Researcher: How does a nanobody grip a small, acidic protein whose strands and loops mix carboxylates with greasy side chains? The target is a lipoyl-binding domain-containing protein from unclassified Planctomycetota, and numbering runs sequentially along each chain.

Target: MPELGIEDQPIVVSLWLVEQGSRVAEGEPLLEVLAGPATVDLPAPADGVLIEKLVEEDDPLVVGQRLAVIESD

Starting nanobody: DVQLVESGGGLVQAGGSLRLSCAASGFTFSTAFMYWGRQAPGKGREWVSGITRRGRPFAYASSVKGRFTISRDNAKNTLYLQMNNLKPEDTALYYCVKLKSSGRHGRHFDDDFDYWGQGTQVTVSS

A model of the two together, with the target as the first chain:
């Protein structure tokens, strides 16, 4: 069975909402993505510092794609 | 002011092709994600396809996948939809759509098409 009705379509990076090197809080929106017509914000999984962005705006994303490196507190 | 003007619609026999255009003005076209949407008689609005800022198609409705191709020409501020192997069920008013810009604190999760044109009619006869 397909996992989701929309995974035939790429999800794309719309906008980074924080800068590399910034402190982030758990739950803080980090990255806006587009999934078909829907806009979704992806949150920080923990408090910490955003060390590295692994994707850039306009990039297609796949399931399991790594997006960022966060050094957690 | 944002303006989106669709053209290229018309009456076509089933199996035929049409190419829709959308002339955009009033914003920096190359920085916007763009979509085509459509509304068939008596039905709600449905999305058709989306394209990234740099011209990578990223979404097609399953009903049109393999038959329609979205593209853009950023030098001409124009969005296109190539429609091949048209079917009667493709009959609809087709809209060029610019999504509302995301603001960090003003973004709403209720997506609506704040900037869209008047549409161009496509009618596919059997």
């Amino acid at each position: 069975m397909p996992e989701l009705g929309i995974e035939d379509q790429p999800i794309v990076v719309s906008l980074w909402l924080v800068e590399q090197g910034s402190r982030v809080a758990e739950g803080e929106p980090l990255l806006e993505v587009l999934a078909g017509p829907a806009t979704v914000d992806l949150p920080a999984p923990a408090d910490g510092v955003l060390i590295e962005k692994l994707v850039e705006e306009d990039d297609p994303l796949v399931v399991g794609q790594r997006l960022a490196v966060i050094e957690s507190d | 002011d944002v303006q989106l003007v669709e053209s290229g619609g018309g009456l076509v026999q089933a199996g035929g092709s049409l190419r829709l255009s959308c002339a955009a003005s009033g914003f920096t076209f190359s920085t916007a994600f763009m979509y085509w949407g459509r509304q068939a008689p008596g039905k709600g609005r449905e999305w058709v396809s989306g394209i990234t800022r740099r011209g990578r198609p990223f979404a097609y409705a399953s009903s049109v996948k393999g038959r329609f191709t979205i593209s853009r020409d950023n030098a001409k501020n124009t969005l296109y939809l190539q429609m091949n192997n048209l079917k009667p069920e493709d009959t609809a008013l087709y809209y060029c759509v610019k999504l509302k810009s995301s603001g960090r604190h003003g973004r709403h999760f209720d997506d609506d098409f704040d900037y869209w044109g008047q549409g161009t009619q496509v009618t596919v006869s059997s």

Modeller: All structures and binding effects here are computed from predicted complexes, and none is measured.

Researcher: What does A59Y, in CDR2, do?

Modeller: Ala59 has no contacts to assign, since the starting nanobody lacks a reliable pose. The mutation brings a large predicted gain and becomes the working design. Tyr59 lies against the target's Gly36 and Pro37. Glycine leaves the backbone exposed and proline offers a nonpolar ring, so an aromatic face probably suits this loop.

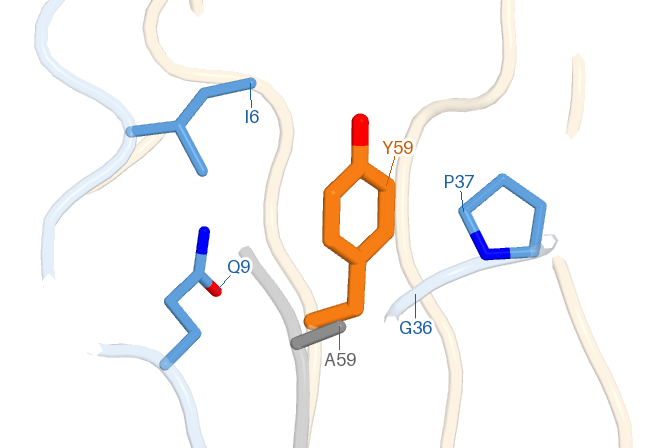
A59Y beside target Ile6, Gln9, Gly36 and Pro37, with the old side chain gray, the new one orange and target residues blue. Each close-up shows one of several predicted models, with close polar atoms joined by dashes; the discussion ignores those that don't recur across predictions.

Researcher: And L99R, in CDR3?

Modeller: Leu99 only grazes the target's Leu34. Predicted affinity rises, and the mutation is kept. Arg99 hydrogen-bonds to target Thr39 and the backbone of Pro37, polar partners that leucine cannot use. That seems to outweigh a lost salt bridge between binder Lys65 and target Glu7.

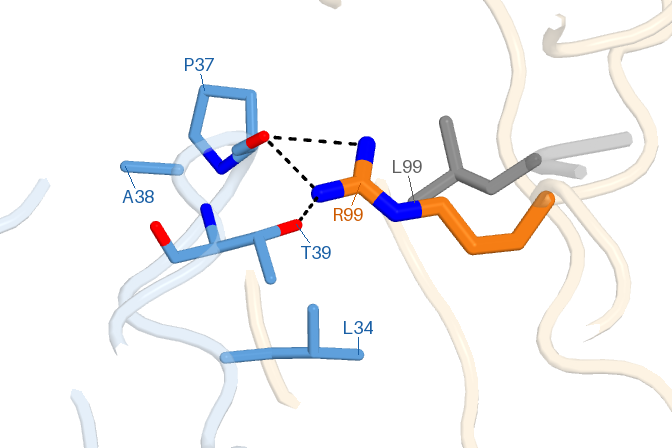
L99R with target Leu34, Pro37, Ala38 and Thr39.

Researcher: What about R53E together with R104F?

Modeller: Arg53, in CDR2, forms salt bridges with the target's Glu57 and Asp58, packs against Asp58, and hydrogen-bonds with Asp58 and the Ser14 backbone. Arg104, in CDR3, has no stable partner. The pair gives a large predicted loss and is dropped. No reliable pose remains. A glutamate facing two carboxylates is the likely cause, though the mutations are not separated.

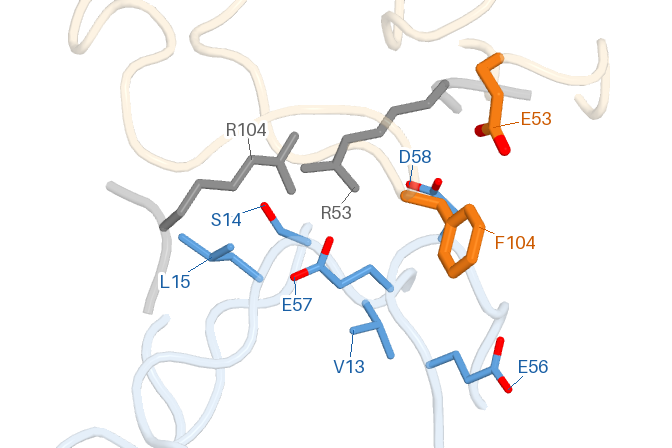
R53E and R104F with target Val13, Ser14, Leu15, Glu56, Glu57 and Asp58.

Researcher: Suppose Y59A restores the original alanine?

Modeller: That takes the ring off target Gly36 and Pro37. Predicted affinity falls sharply, so tyrosine stays. Ala59 merely brushes target Pro10 and Gly36. Binder Trp47 and Arg99 gain packing, but Phe33 loses target Asp58 and Tyr60 loses its backbone bond to target Gln9. A methyl group apparently cannot cover this loop.

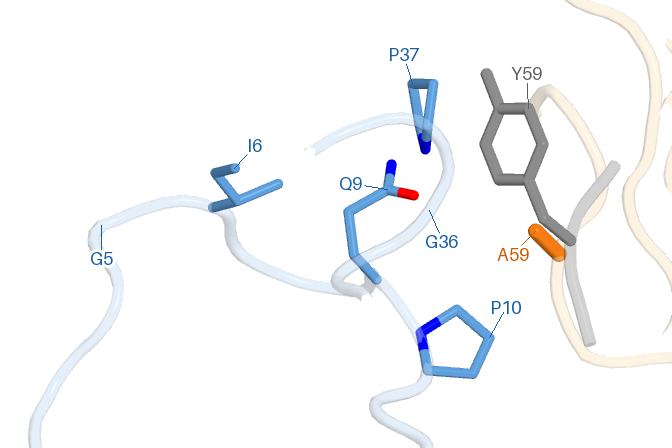
Y59A with target Gly5, Ile6, Gln9, Pro10, Gly36 and Pro37.

Researcher: How do S102R and D114F fare together?

Modeller: Both are in CDR3, where Ser102 hydrogen-bonds to target Glu32 and Asp114 has no lasting contact. The pair is predicted to be beneficial and joins the working design. Arg102 packs against target Leu17 and forms salt bridges with Glu32 and Asp41, while Phe114 rests on Pro37.

The pose shifts. Binder Arg99 trades its bond to the Pro37 backbone for contacts with target Ser14, Glu32 and Leu34, and binder Phe33 leaves Asp58. Better charge matching and added packing are both plausible, and this design cannot divide the credit.

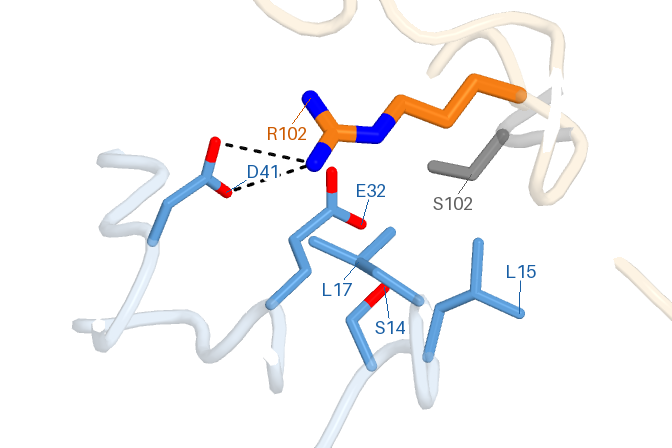
S102R with target Ser14, Leu15, Leu17, Glu32 and Asp41.

Researcher: Does F109S matter?

Modeller: Phe109, in CDR3, has no steady hold on the target. The mutation is predicted to be neutral and is not kept. Serine finds no partner either, which probably explains why the ring is dispensable.

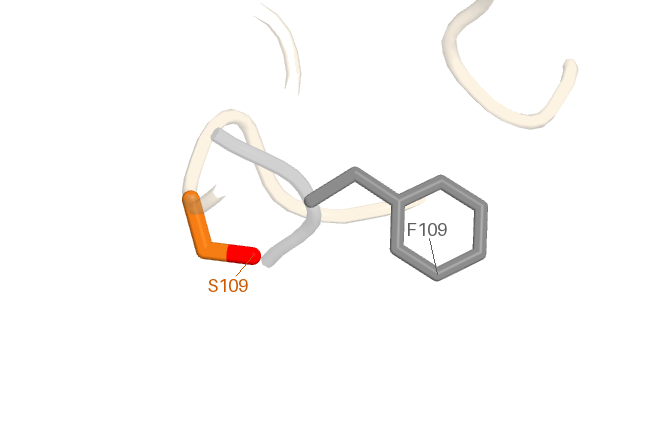
F109S, with no target residue near enough to draw.

Researcher: And a larger ring, with F113W?

Modeller: Phe113, also in CDR3, makes no persistent target contact. Predicted affinity is about the same, so phenylalanine stays. Trp113 does reach target Thr39, but an extra contact need not bring a benefit.

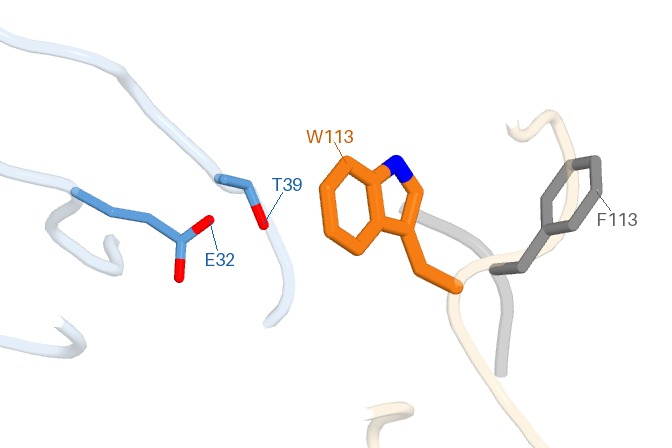
F113W with target Glu32 and Thr39.

Researcher: What does reversing a charge with R104E do?

Modeller: In the current pose, Arg104 hydrogen-bonds to the backbone of target Leu17. Predicted affinity is essentially unchanged, and the working design stands. Glu104 has no stable contact, suggesting that neither that bond nor this positive charge contributes much.

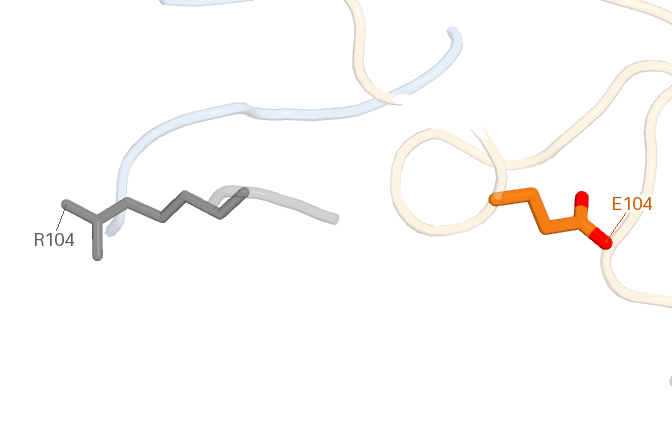
R104E, with the old binder overlaid on the new pose and no target residue close enough to draw.

Researcher: How about R53H with R104H?

Modeller: Arg53 still engages target Ser14, Glu57 and Asp58, and Arg104 the Leu17 backbone. The pair is expected to hurt badly and is discarded. The complex has no dependable pose. Since position 104 tolerates glutamate, suspicion falls on position 53, where the shorter, mostly uncharged histidine would struggle to bridge two carboxylates.

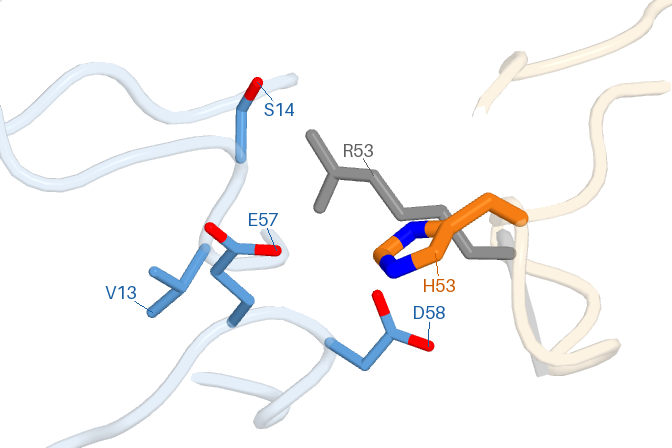
R53H with target Val13, Ser14, Glu57 and Asp58.

Researcher: What happens with Y35F and F58I?

Modeller: Tyr35, in CDR1, packs against target Gly36 and Pro37 and hydrogen-bonds to the Gly36 backbone. Phe58, in CDR2, covers target Val12, Leu34 and Gly36. Predicted affinity is far lower, so neither is kept. In a shifted pose, Phe35 retains only Pro37 and Ile58 only Val12, although binder Phe109 now reaches target Pro37 and Ala38. The missing hydroxyl, the missing ring or both could be responsible.

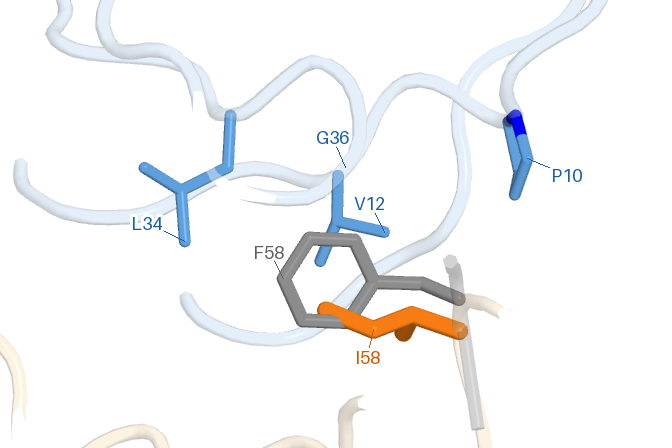
F58I with target Pro10, Val12, Leu34 and Gly36.

Researcher: And another CDR3 arginine, through G103R?

Modeller: Gly103 just skims target Leu15. There is no clear predicted gain or loss, and glycine stays. Arg103 finds no regular partner, and binder Arg102 loses its packing on target Leu17. Positive charge seems useful only where it meets a partner.

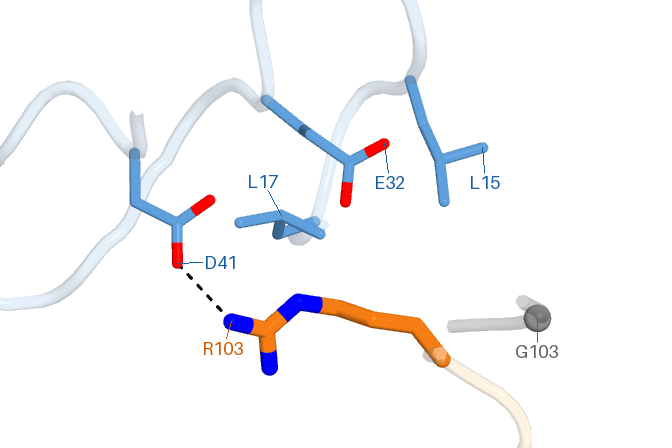
G103R near target Leu15, Leu17, Glu32 and Asp41, with the old binder overlaid on the new pose.

Researcher: What does Y59A do now that CDR3 has changed?

Modeller: Tyr59 still sits on target Gly36 and Pro37. Again there is a large predicted loss, and tyrosine is retained. Ala59 touches target Ile6 instead, and binder Arg99 loses its bond to target Ser14. The CDR3 contacts apparently cannot substitute for this ring.

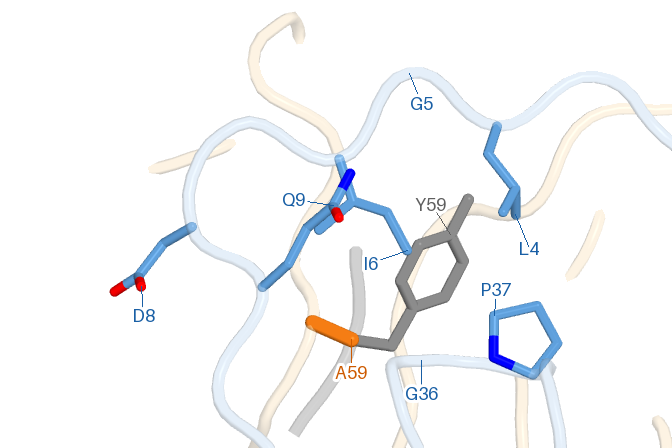
Y59A with target Leu4, Gly5, Ile6, Asp8, Gln9, Gly36 and Pro37.

Researcher: What about F33N combined with R54Y?

Modeller: Phe33, in CDR1, packs against target Val12, Ser14 and Leu34. Arg54, in CDR2, hydrogen-bonds to the target's Glu57 backbone and holds Asp58 through a salt bridge and a backbone bond. Predicted affinity falls steeply, and the pair is set aside.

Asn33 hydrogen-bonds to Ser14, while Tyr54 bonds to Glu57 and packs against both acids. The pose moves, bringing binder Arg56 onto target Val12 and Asp58 but pulling Tyr35 off Gly36 and Pro37. The new contacts probably fail to repay the lost nonpolar cover and charge pairing, though neither mutation is isolated.

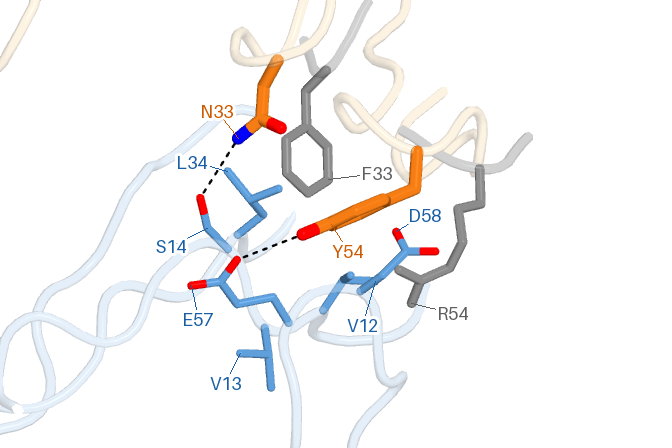
F33N and R54Y with target Val12, Val13, Ser14, Leu34, Glu57 and Asp58.

Researcher: And F114T alone?

Modeller: Phe114 leans on target Pro37. The mutation is predicted to be deleterious, so phenylalanine stays. Thr114 makes no lasting contact, which suggests that the ring's packing contributes in its own right.

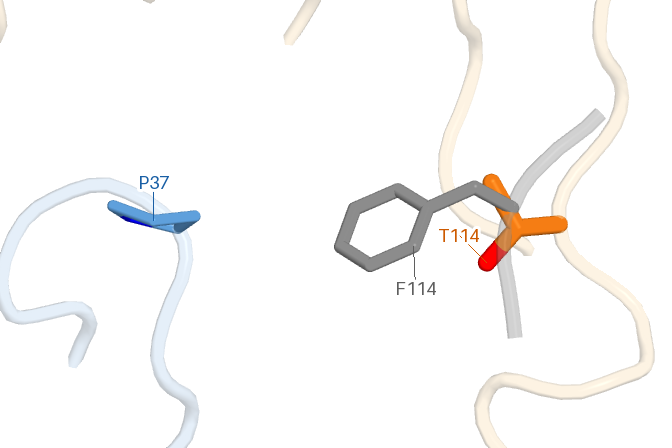
F114T with target Pro37.

Researcher: What does adding a hydroxyl with F58Y do?

Modeller: Phe58 lies across target Val12, Leu34 and Gly36. Predicted affinity is much lower, and the mutation is dropped. Tyr58 keeps that packing and hydrogen-bonds to the Gly36 backbone, but binder Tyr35 loses its bond and packing there, and Arg99 loses target Ser14. The new hydroxyl may displace Tyr35 from the same backbone site.

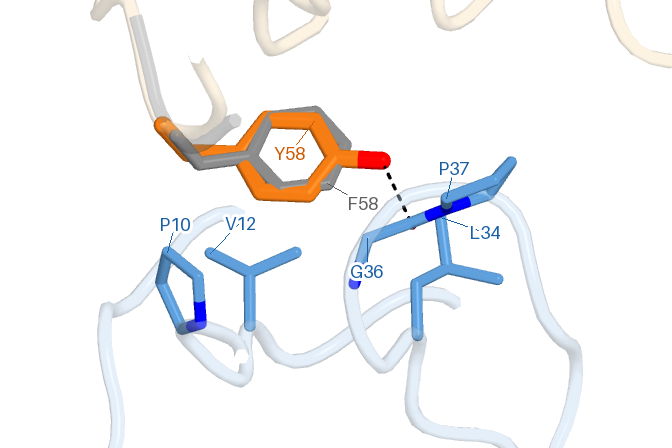
F58Y with target Pro10, Val12, Leu34, Gly36 and Pro37.

Researcher: And D111E, in CDR3?

Modeller: Asp111 has no consistent target partner. The mutation is predicted to be neutral and is not adopted. Glu111 has none either, so the extra methylene seems to reach nothing useful.

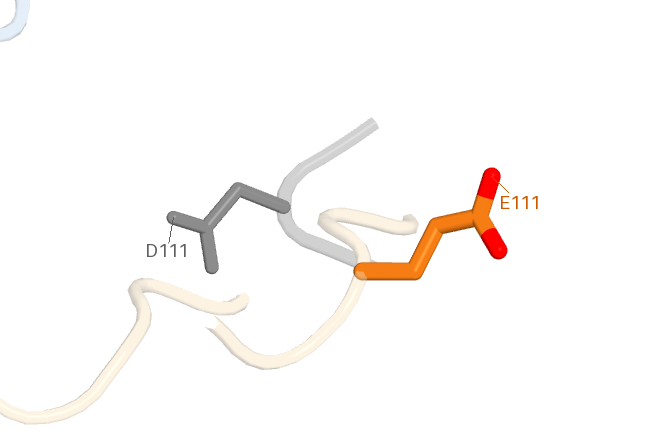
D111E, with the old binder overlaid on the new pose and no target residue within drawing range.

Researcher: Which design is best overall?

Modeller: The one carrying A59Y, L99R, S102R and D114F. It has a confidently modelled interface and a large predicted gain over the start.

Final nanobody: DVQLVESGGGLVQAGGSLRLSCAASGFTFSTAFMYWGRQAPGKGREWVSGITRRGRPFYYASSVKGRFTISRDNAKNTLYLQMNNLKPEDTALYYCVKRKSRGRHGRHFDDDFFYWGQGTQVTVSS

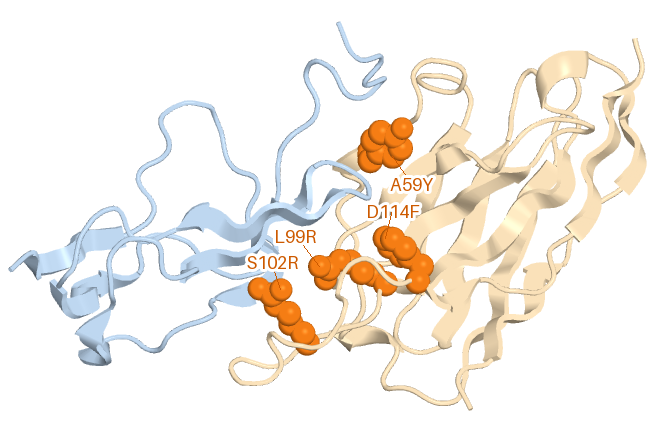
The whole final complex, with the target pale blue, the binder pale orange and side chains that differ from the start as orange spheres.

Researcher: So what does this target want from a binder?

Modeller: The predictions favor aromatic rings over its nonpolar surface and arginines at its acidic patches. Binder Tyr59 and Phe114 cover target Pro37, alongside Tyr35 and framework Trp47, while Phe33 and Phe58 cover Val12 and Leu34. Binder Arg53 and Arg54 meet the target's Glu57 and Asp58 loop, Arg99 and Arg102 share Glu32, and Arg102 also reaches Asp41. Support is most direct for positions 58, 59, 99 and 114, since 33, 35, 53, 54 and 102 change only in pairs.

The predictions argue against small side chains at binder positions 59 and 114, a hydroxyl at 58 competing with Tyr35, and probably any loss of positive charge at 53. The substitutions tried singly at 103, 104, 109, 111 and 113 make little predicted difference, so charge and bulk appear to pay only where they complement the target surface.